# Designing a minibinder for an IS630 family transposase

The target is an IS630 family transposase from Sphaerochaeta.

Target sequence: MPDVAERMECTAEQLEALTKFANSRKFEKRLVDGTRMILGCAQGRRIKDIAKNLGVLPNAVIKWRERFKAYGMDGLYDELRPGSF

Starting binder: MNEKKLLKFIKKLAKKVYKYTGDKKMAAEFLEDMKENMPIFSAGRSVLKIYLRAHFNALLEAAKGDKKKRKKYKKLIKKMKKEAEDFLKEEAQ

Predicted complex (target, then binder):
């Protein structure tokens, strides 16, 4: 099994949406940071490098990655908590 | 996600924004932003909610420091949330 398969898979539509979230000032910082963590994982970057670049703990990167793997785009929304809809 | 139903839903919300704010520019900006991004709402059912939340936050920011506007815009947001939940429920069927 090639090591490249360890990269997080995203559909073209997911990548487009994530890119818009990461690059737009209209979204709250938590969503933007989480999205950038996910994009780093999709690009095959090391967790500690993603965390260092964004000023977050490596556990935060792992948490966002695992939620996205489990729930896709819905994982991003659940992290924003239901009360903020 | 059915494009015709989605566009009808977005237009209905934009009309409510104008009704509650009296702000033609704000309603037009909402409409155009949501229309421009319709293609990515199929990336996940929560993408629509994420975009709406950004606009809800913008509405509340616009009402900052004005108690009457804040109360009215919160009422608008509550109605928009209800309609969004209903729309997404129907699309899940």
């Amino acid at each position: 099994m090639p090591d490249v398969a360890e990269r997080m898979e995203c559909t073209a539509e997911q990548l487009e949406a994530l890119t818009k979230f990461a690059n737009s000032r209209k979204f709250e910082k938590r969503l933007v940071d989480g999205t950038r963590m996910i994009l780093g994982c999709a690009q095959g970057r090391r967790i500690k490098d993603i965390a260092k670049n964004l000023g977050v703990l490596p556990n935060a990167v792992i948490k966002w990655r695992e939620r996205f793997k489990a729930y896709g785009m819905d994982g991003l929304y659940d992290e924003l908590r239901p009360g903020s809809f | 996600m059915n494009e015709k139903k989605l566009l009808k839903f977005i237009k209905k919300l934009a009309k409510k924004v104008y009704k509650y704010t009296g702000d033609k520019k704000m309603a037009a900006e909402f409409l155009e932003d949501m229309k421009e991004n319709m293609p990515i709402f199929s990336a996940g059912r929560s993408v629509l909610k994420i975009y709406l939340r950004a606009h809800f936050n913008a509405l509340l920011e616009a009402a900052k420091g004005d108690k009457k506007k804040r109360k009215k815009y919160k009422k608008l947001i509550k109605k928009m949330k209800k309609e969004a939940e209903d729309f997404l429920k129907e699309e899940a069927q």

All structures and binding changes here are computed predictions, not measurements.

1. What does K49L+F56M do to the starting binder? Both residues sit in its third helix and rest against target F85, with K49 also touching Y77. The mutant is expected to enhance affinity and becomes the baseline. L49 keeps only Y77, M56 keeps F85, and binder A84 loses F85. Uncharged leucine may suit the aromatic surface better than lysine, though either mutation could be responsible.

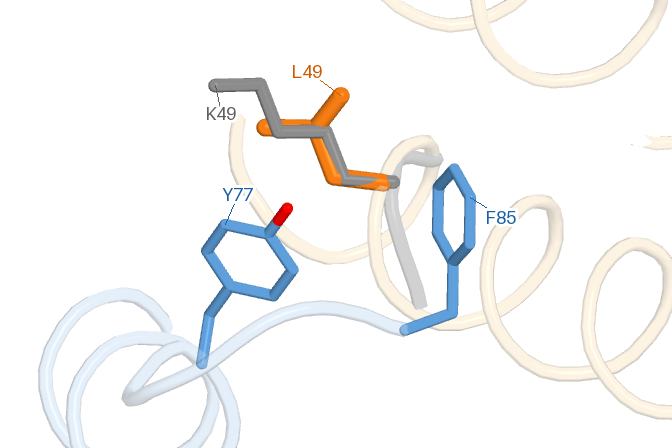
K49L near target Y77 and F85, with the old side chain in gray, the new one in orange and target residues in blue. Throughout, dashed lines are the polar contacts of just the one model drawn; some don't hold up in repeat predictions, and the text doesn't count them.

2. How does A43R+S46M+R53A fare? A43 touches target E13, S46 hydrogen-bonds to D74 and lies against Y77, and R53 forms a salt bridge with E28 and a hydrogen bond to the L80 backbone. Affinity is expected to fall sharply. No reliable bound structure emerges, but losing the serine and arginine polar groups is a plausible cause.

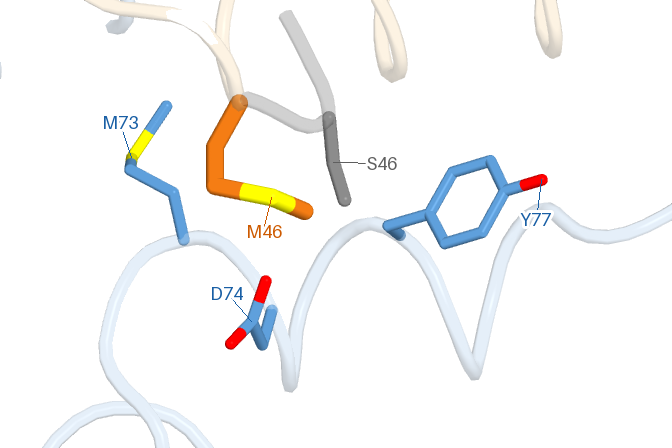
S46M with target M73, D74 and Y77.

3. What about Y51L+I77V? Y51 lies against target F21 and F27, while binder I77, in helix 4, only grazes F85. Predicted affinity is essentially unchanged, so the baseline stays. L51 retains just F27, V77 settles against F85, and binder R53 adds packing with E28. Position 51 seems to tolerate a smaller hydrophobic residue, unless those gains mask a loss.

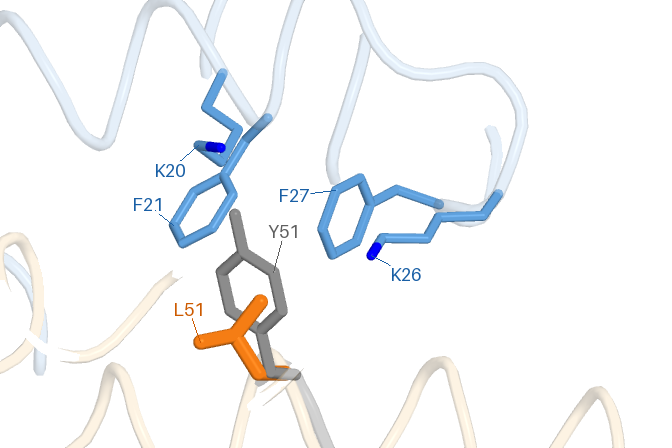
Y51L among target K20, F21, K26 and F27.

4. Where does D33M+S46T+L49H lead? D33, in helix 2, pairs with target K26, S46 hydrogen-bonds to D74, and L49 rests on Y77. This mutant is expected to reduce affinity greatly. M33 cannot form the salt bridge, and binder R53 loses its bond to L80. Those losses may outweigh T46's new bond to the target's M73 backbone and H49's added contact with F85.

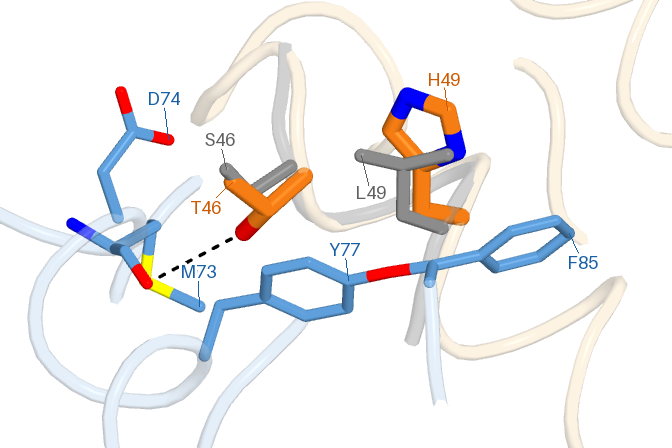
S46T and L49H beside target M73, D74, Y77 and F85.

5. What happens with G44F+I50L? G44, in a binder loop, hardly reaches target M73, while I50 nestles among F21, F27 and Y77. The pair is expected to reduce affinity. F44 reaches target E13, Q14 and M73, and L50 trades F27 for L31. Binder A43 loses E13 and S46 loses its backbone bond to D74, suggesting that the new shapes displace their neighbours.

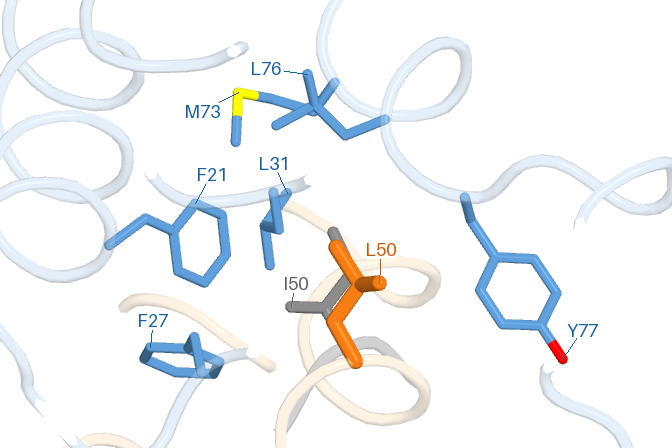
I50L surrounded by target F21, F27, L31 and Y77.

6. How does the binder respond to P39H+N57L? P39, in helix 2, has no consistent partner, and N57, in helix 3, hydrogen-bonds to target E28. These mutations are expected to enhance affinity, and both join the baseline. H39 hydrogen-bonds to target E16, while L57 leans on E28 and F85. The gain could come from the new polar link, the extra cover for an aromatic ring, or both.

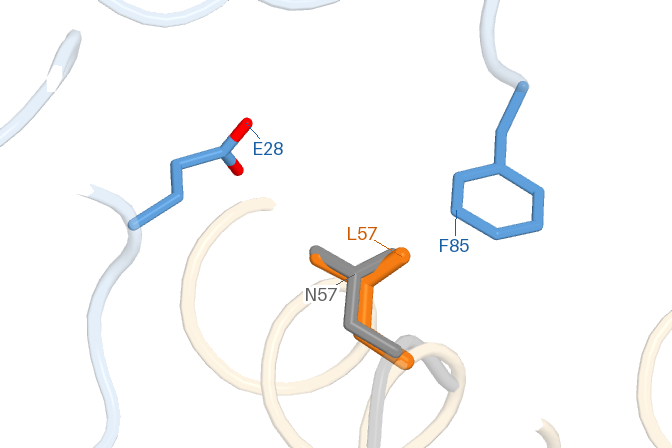
N57L next to target E28 and F85.

7. What comes of D33T+R53E+L57K? D33 pairs with target K26, and L57 touches E28 and F85. R53 now engages target E28, L80, S84 and F85. Lower affinity is expected. K57 forms its own salt bridge with E28, but T33 and E53 scarcely contact the target. The new charge pair apparently cannot make up for those removed, especially with an acid now placed near E28.

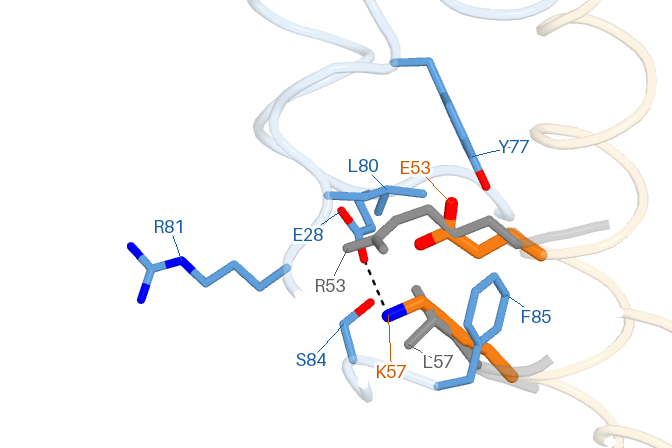
R53E and L57K with target E28, L80, S84 and F85.

8. What is the effect of N37L+I40V+A54S? N37 hydrogen-bonds to target K20, I40 lies across E16, A17 and K20, and A54 meets K26 and F27. The combination is expected to reduce affinity. V40 keeps its partners, but L37 disengages, S54 retains only F27, and binder H39 loses E16. Binder E36 gains a salt bridge with K26, which seems too little to offset the missing hydrogen bonds.

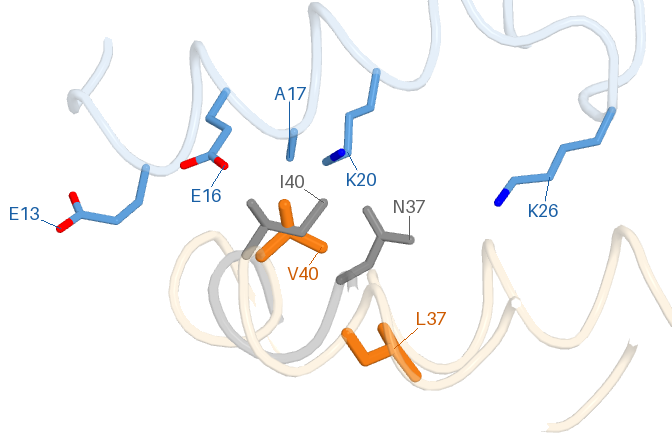
I40V and N37L facing target E16, A17, K20 and K26.

9. How does I40Y+Y51R compare? I40 sits against the target helix bearing E16, A17 and K20, and Y51 covers F21 and F27. A large drop in affinity is expected. The binder has no dependable predicted placement, so the cause is uncertain. Tyrosine may crowd that helix, and arginine brings charge to a hydrophobic patch.

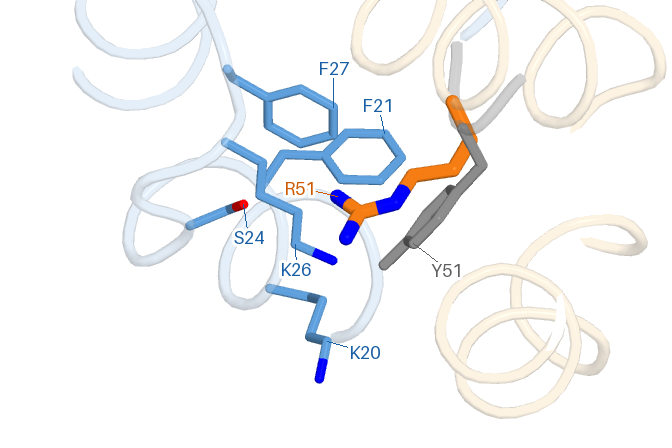
Y51R near target K20, F21, K26 and F27.

10. What does S42W+L57M bring? S42, in helix 2, only brushes target E13, while L57 contacts E28 and F85. The mutant is expected to reduce affinity. W42 finds no stable partner despite its size, and M57 keeps leucine's partners, so the contacts offer little explanation.

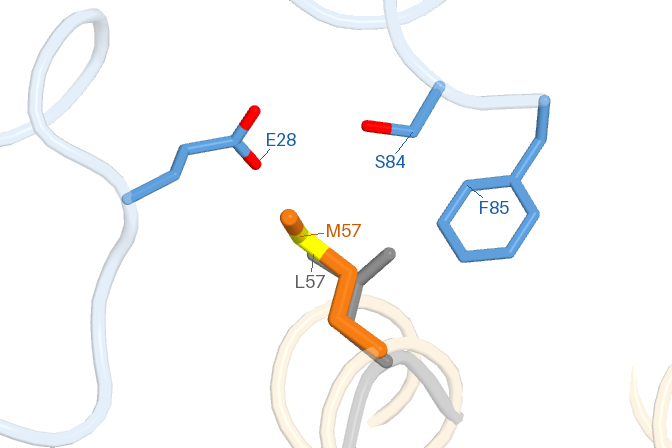
L57M beside target E28, S84 and F85.

11. How does N37L+L49F+R53D turn out? N37 bonds to target K20, L49 touches Y77, and R53 links E28 with L80, S84 and F85. Affinity is expected to decline steeply. L37 loses contact, binder H39 again releases E16, and F49 stays on Y77. D53 bonds to Y77 but abandons all of arginine's partners, probably because it is short and shares E28's negative charge.

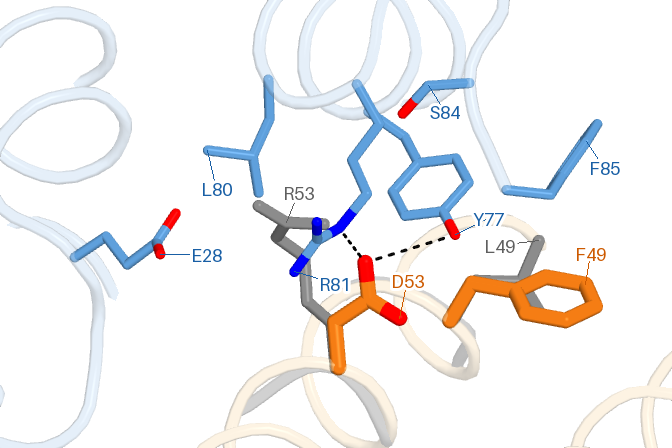
R53D and L49F with target E28, Y77, L80 and F85.

12. What follows from Y51H+L57F? Y51 spans target F21 and F27, and L57 spans E28 and F85. The pair is expected to reduce affinity substantially. H51 keeps only F21 and F57 keeps both partners, while binder R45 gains a salt bridge with D74. Since leucine was tolerated at 51, histidine's polarity or the loss of F27 may matter, although F57 could also fit poorly.

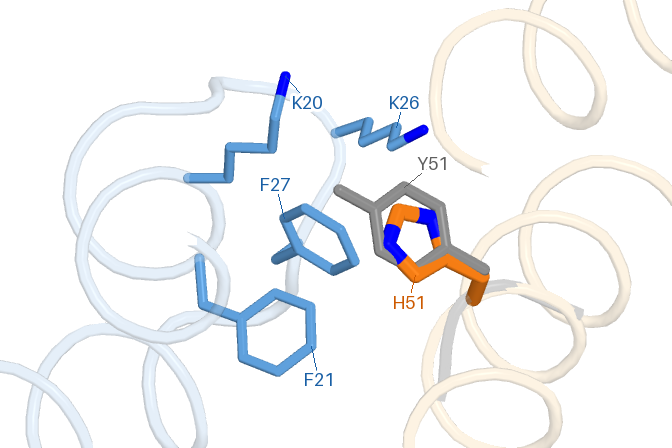
Y51H near target F21 and F27.

13. What happens under R53Q+M56L? R53 supplies the salt bridge to target E28, and both residues touch F85. The expected result is reduced affinity. Q53 hydrogen-bonds to the target backbone at D78 and L80 but loses E28, and positions 53, 56 and 57 all leave F85. Backbone bonds seem an incomplete substitute for the charge pair and ring packing.

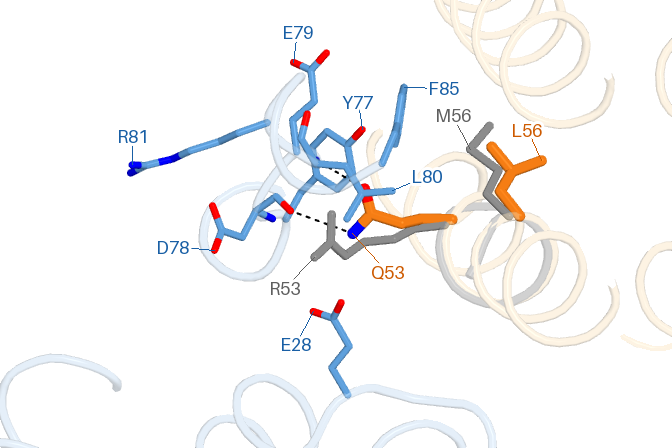
R53Q and M56L around target E28, D78, L80 and F85.

14. And L49V+R53M+K81M? L49 rests on target Y77, R53 bonds to E28, L80 and S84, and K81, in helix 4, lies against F85. This mutant is expected to reduce affinity severely. Its bound arrangement is too uncertain to read. Methionine lacks arginine's charge and hydrogen-bond donors, a likely cost, but the other mutations may share the blame.

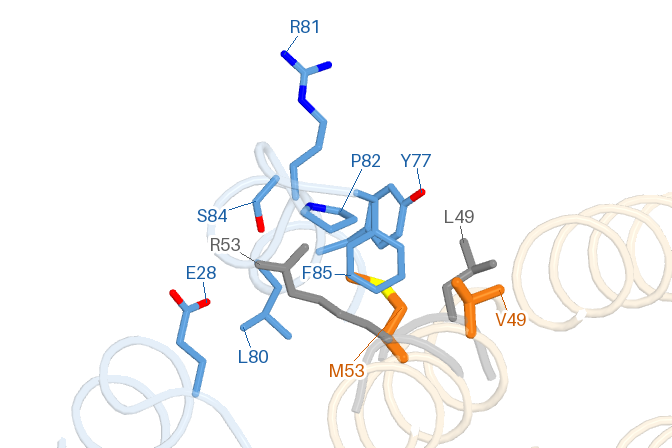
R53M and L49V with target E28, Y77, L80 and F85.

15. What does S46T+L49F change? S46 hydrogen-bonds to target D74, and both residues touch Y77. Affinity is expected to weaken. T46 retains serine's contacts and adds a backbone bond to D74, while F49 remains on Y77. The contacts do not account for the decline, though added bulk may sit awkwardly here.

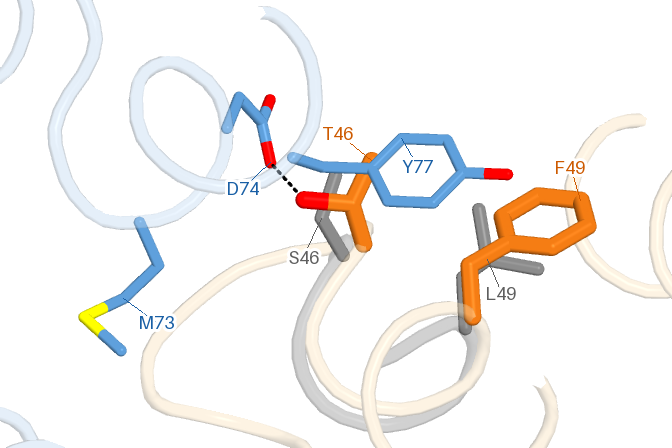
S46T and L49F alongside target M73, D74 and Y77.

16. How does Y51R+L60A+I77L perform? Y51 covers target F21 and F27, while binder L60 and I77 both meet F85. A major loss of affinity is expected. R51 keeps F27 but sits close to the similarly charged target K26. A60 falls short of F85, although L77 still reaches it. Repulsion and lost packing probably both contribute.

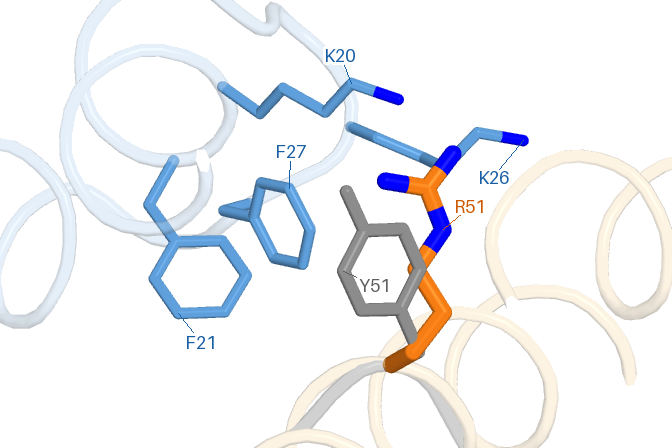
R51 replacing Y51 beside target F21, K26 and F27.

17. What results from K16L+A43Y+R45P? Binder K16, in helix 1, has no regular target contact, A43 touches target E13 and Q14, and R45 skims D74. The mutant is expected to enhance affinity and becomes the baseline. Y43 lies against target E13 and E16 and hydrogen-bonds to E16, making it a plausible contributor. L16 and P45 have no lasting partners but could act through the fold, as proline often suits the start of a helix.

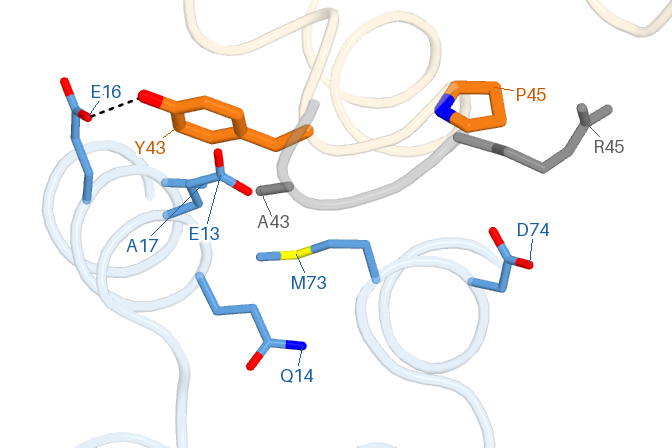
A43Y and R45P with target E13, Q14, E16 and D74.

The best design overall carries K16L+P39H+A43Y+R45P+K49L+F56M+N57L. It is expected to have much greater affinity than the starting binder, and its interface is predicted with confidence.

Final binder: MNEKKLLKFIKKLAKLVYKYTGDKKMAAEFLEDMKENMHIFSYGPSVLLIYLRAHMLALLEAAKGDKKKRKKYKKLIKKMKKEAEDFLKEEAQ

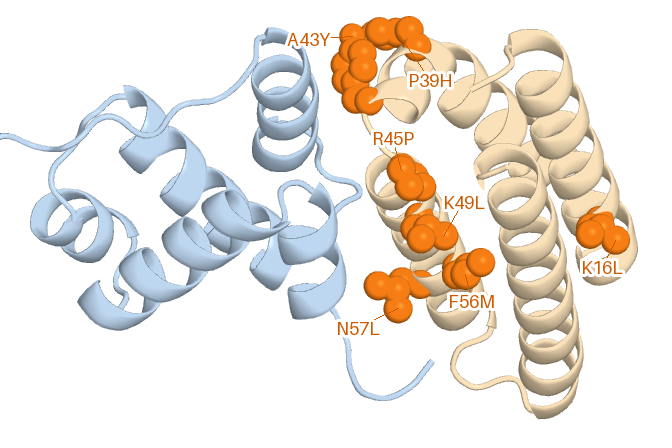
The final complex, with the target in pale blue, the binder in pale orange and side chains changed from the start as orange spheres.

What does this target want from a binder? The predictions favor a hydrophobic face on helix 3, with V47, L49, I50, Y51 and A54 covering target F21, F27, M73 and Y77. Position 51 appears to accept tyrosine or leucine. Binder M56, L57, L60, I77 and K81 gather nonpolar surface around target F85.

They also favor matched polar partners around that face. Binder R53 provides a long, positive side chain for target E28 and the L80 backbone, and every mutant replacing it has lower predicted affinity. Binder S46 offers a small hydroxyl-bearing side chain to target D74. Along binder helix 2, D33 supplies an acid for target K26, N37 hydrogen-bonds to K20, H39 and Y43 hydrogen-bond to E16, and I40 provides hydrophobic packing.

The predictions argue against removing these polar groups, placing arginine or histidine at 51, enlarging 46, or putting rings at 49. Because the mutations came in groups, these preferences are inferences, strongest where several mutants agree.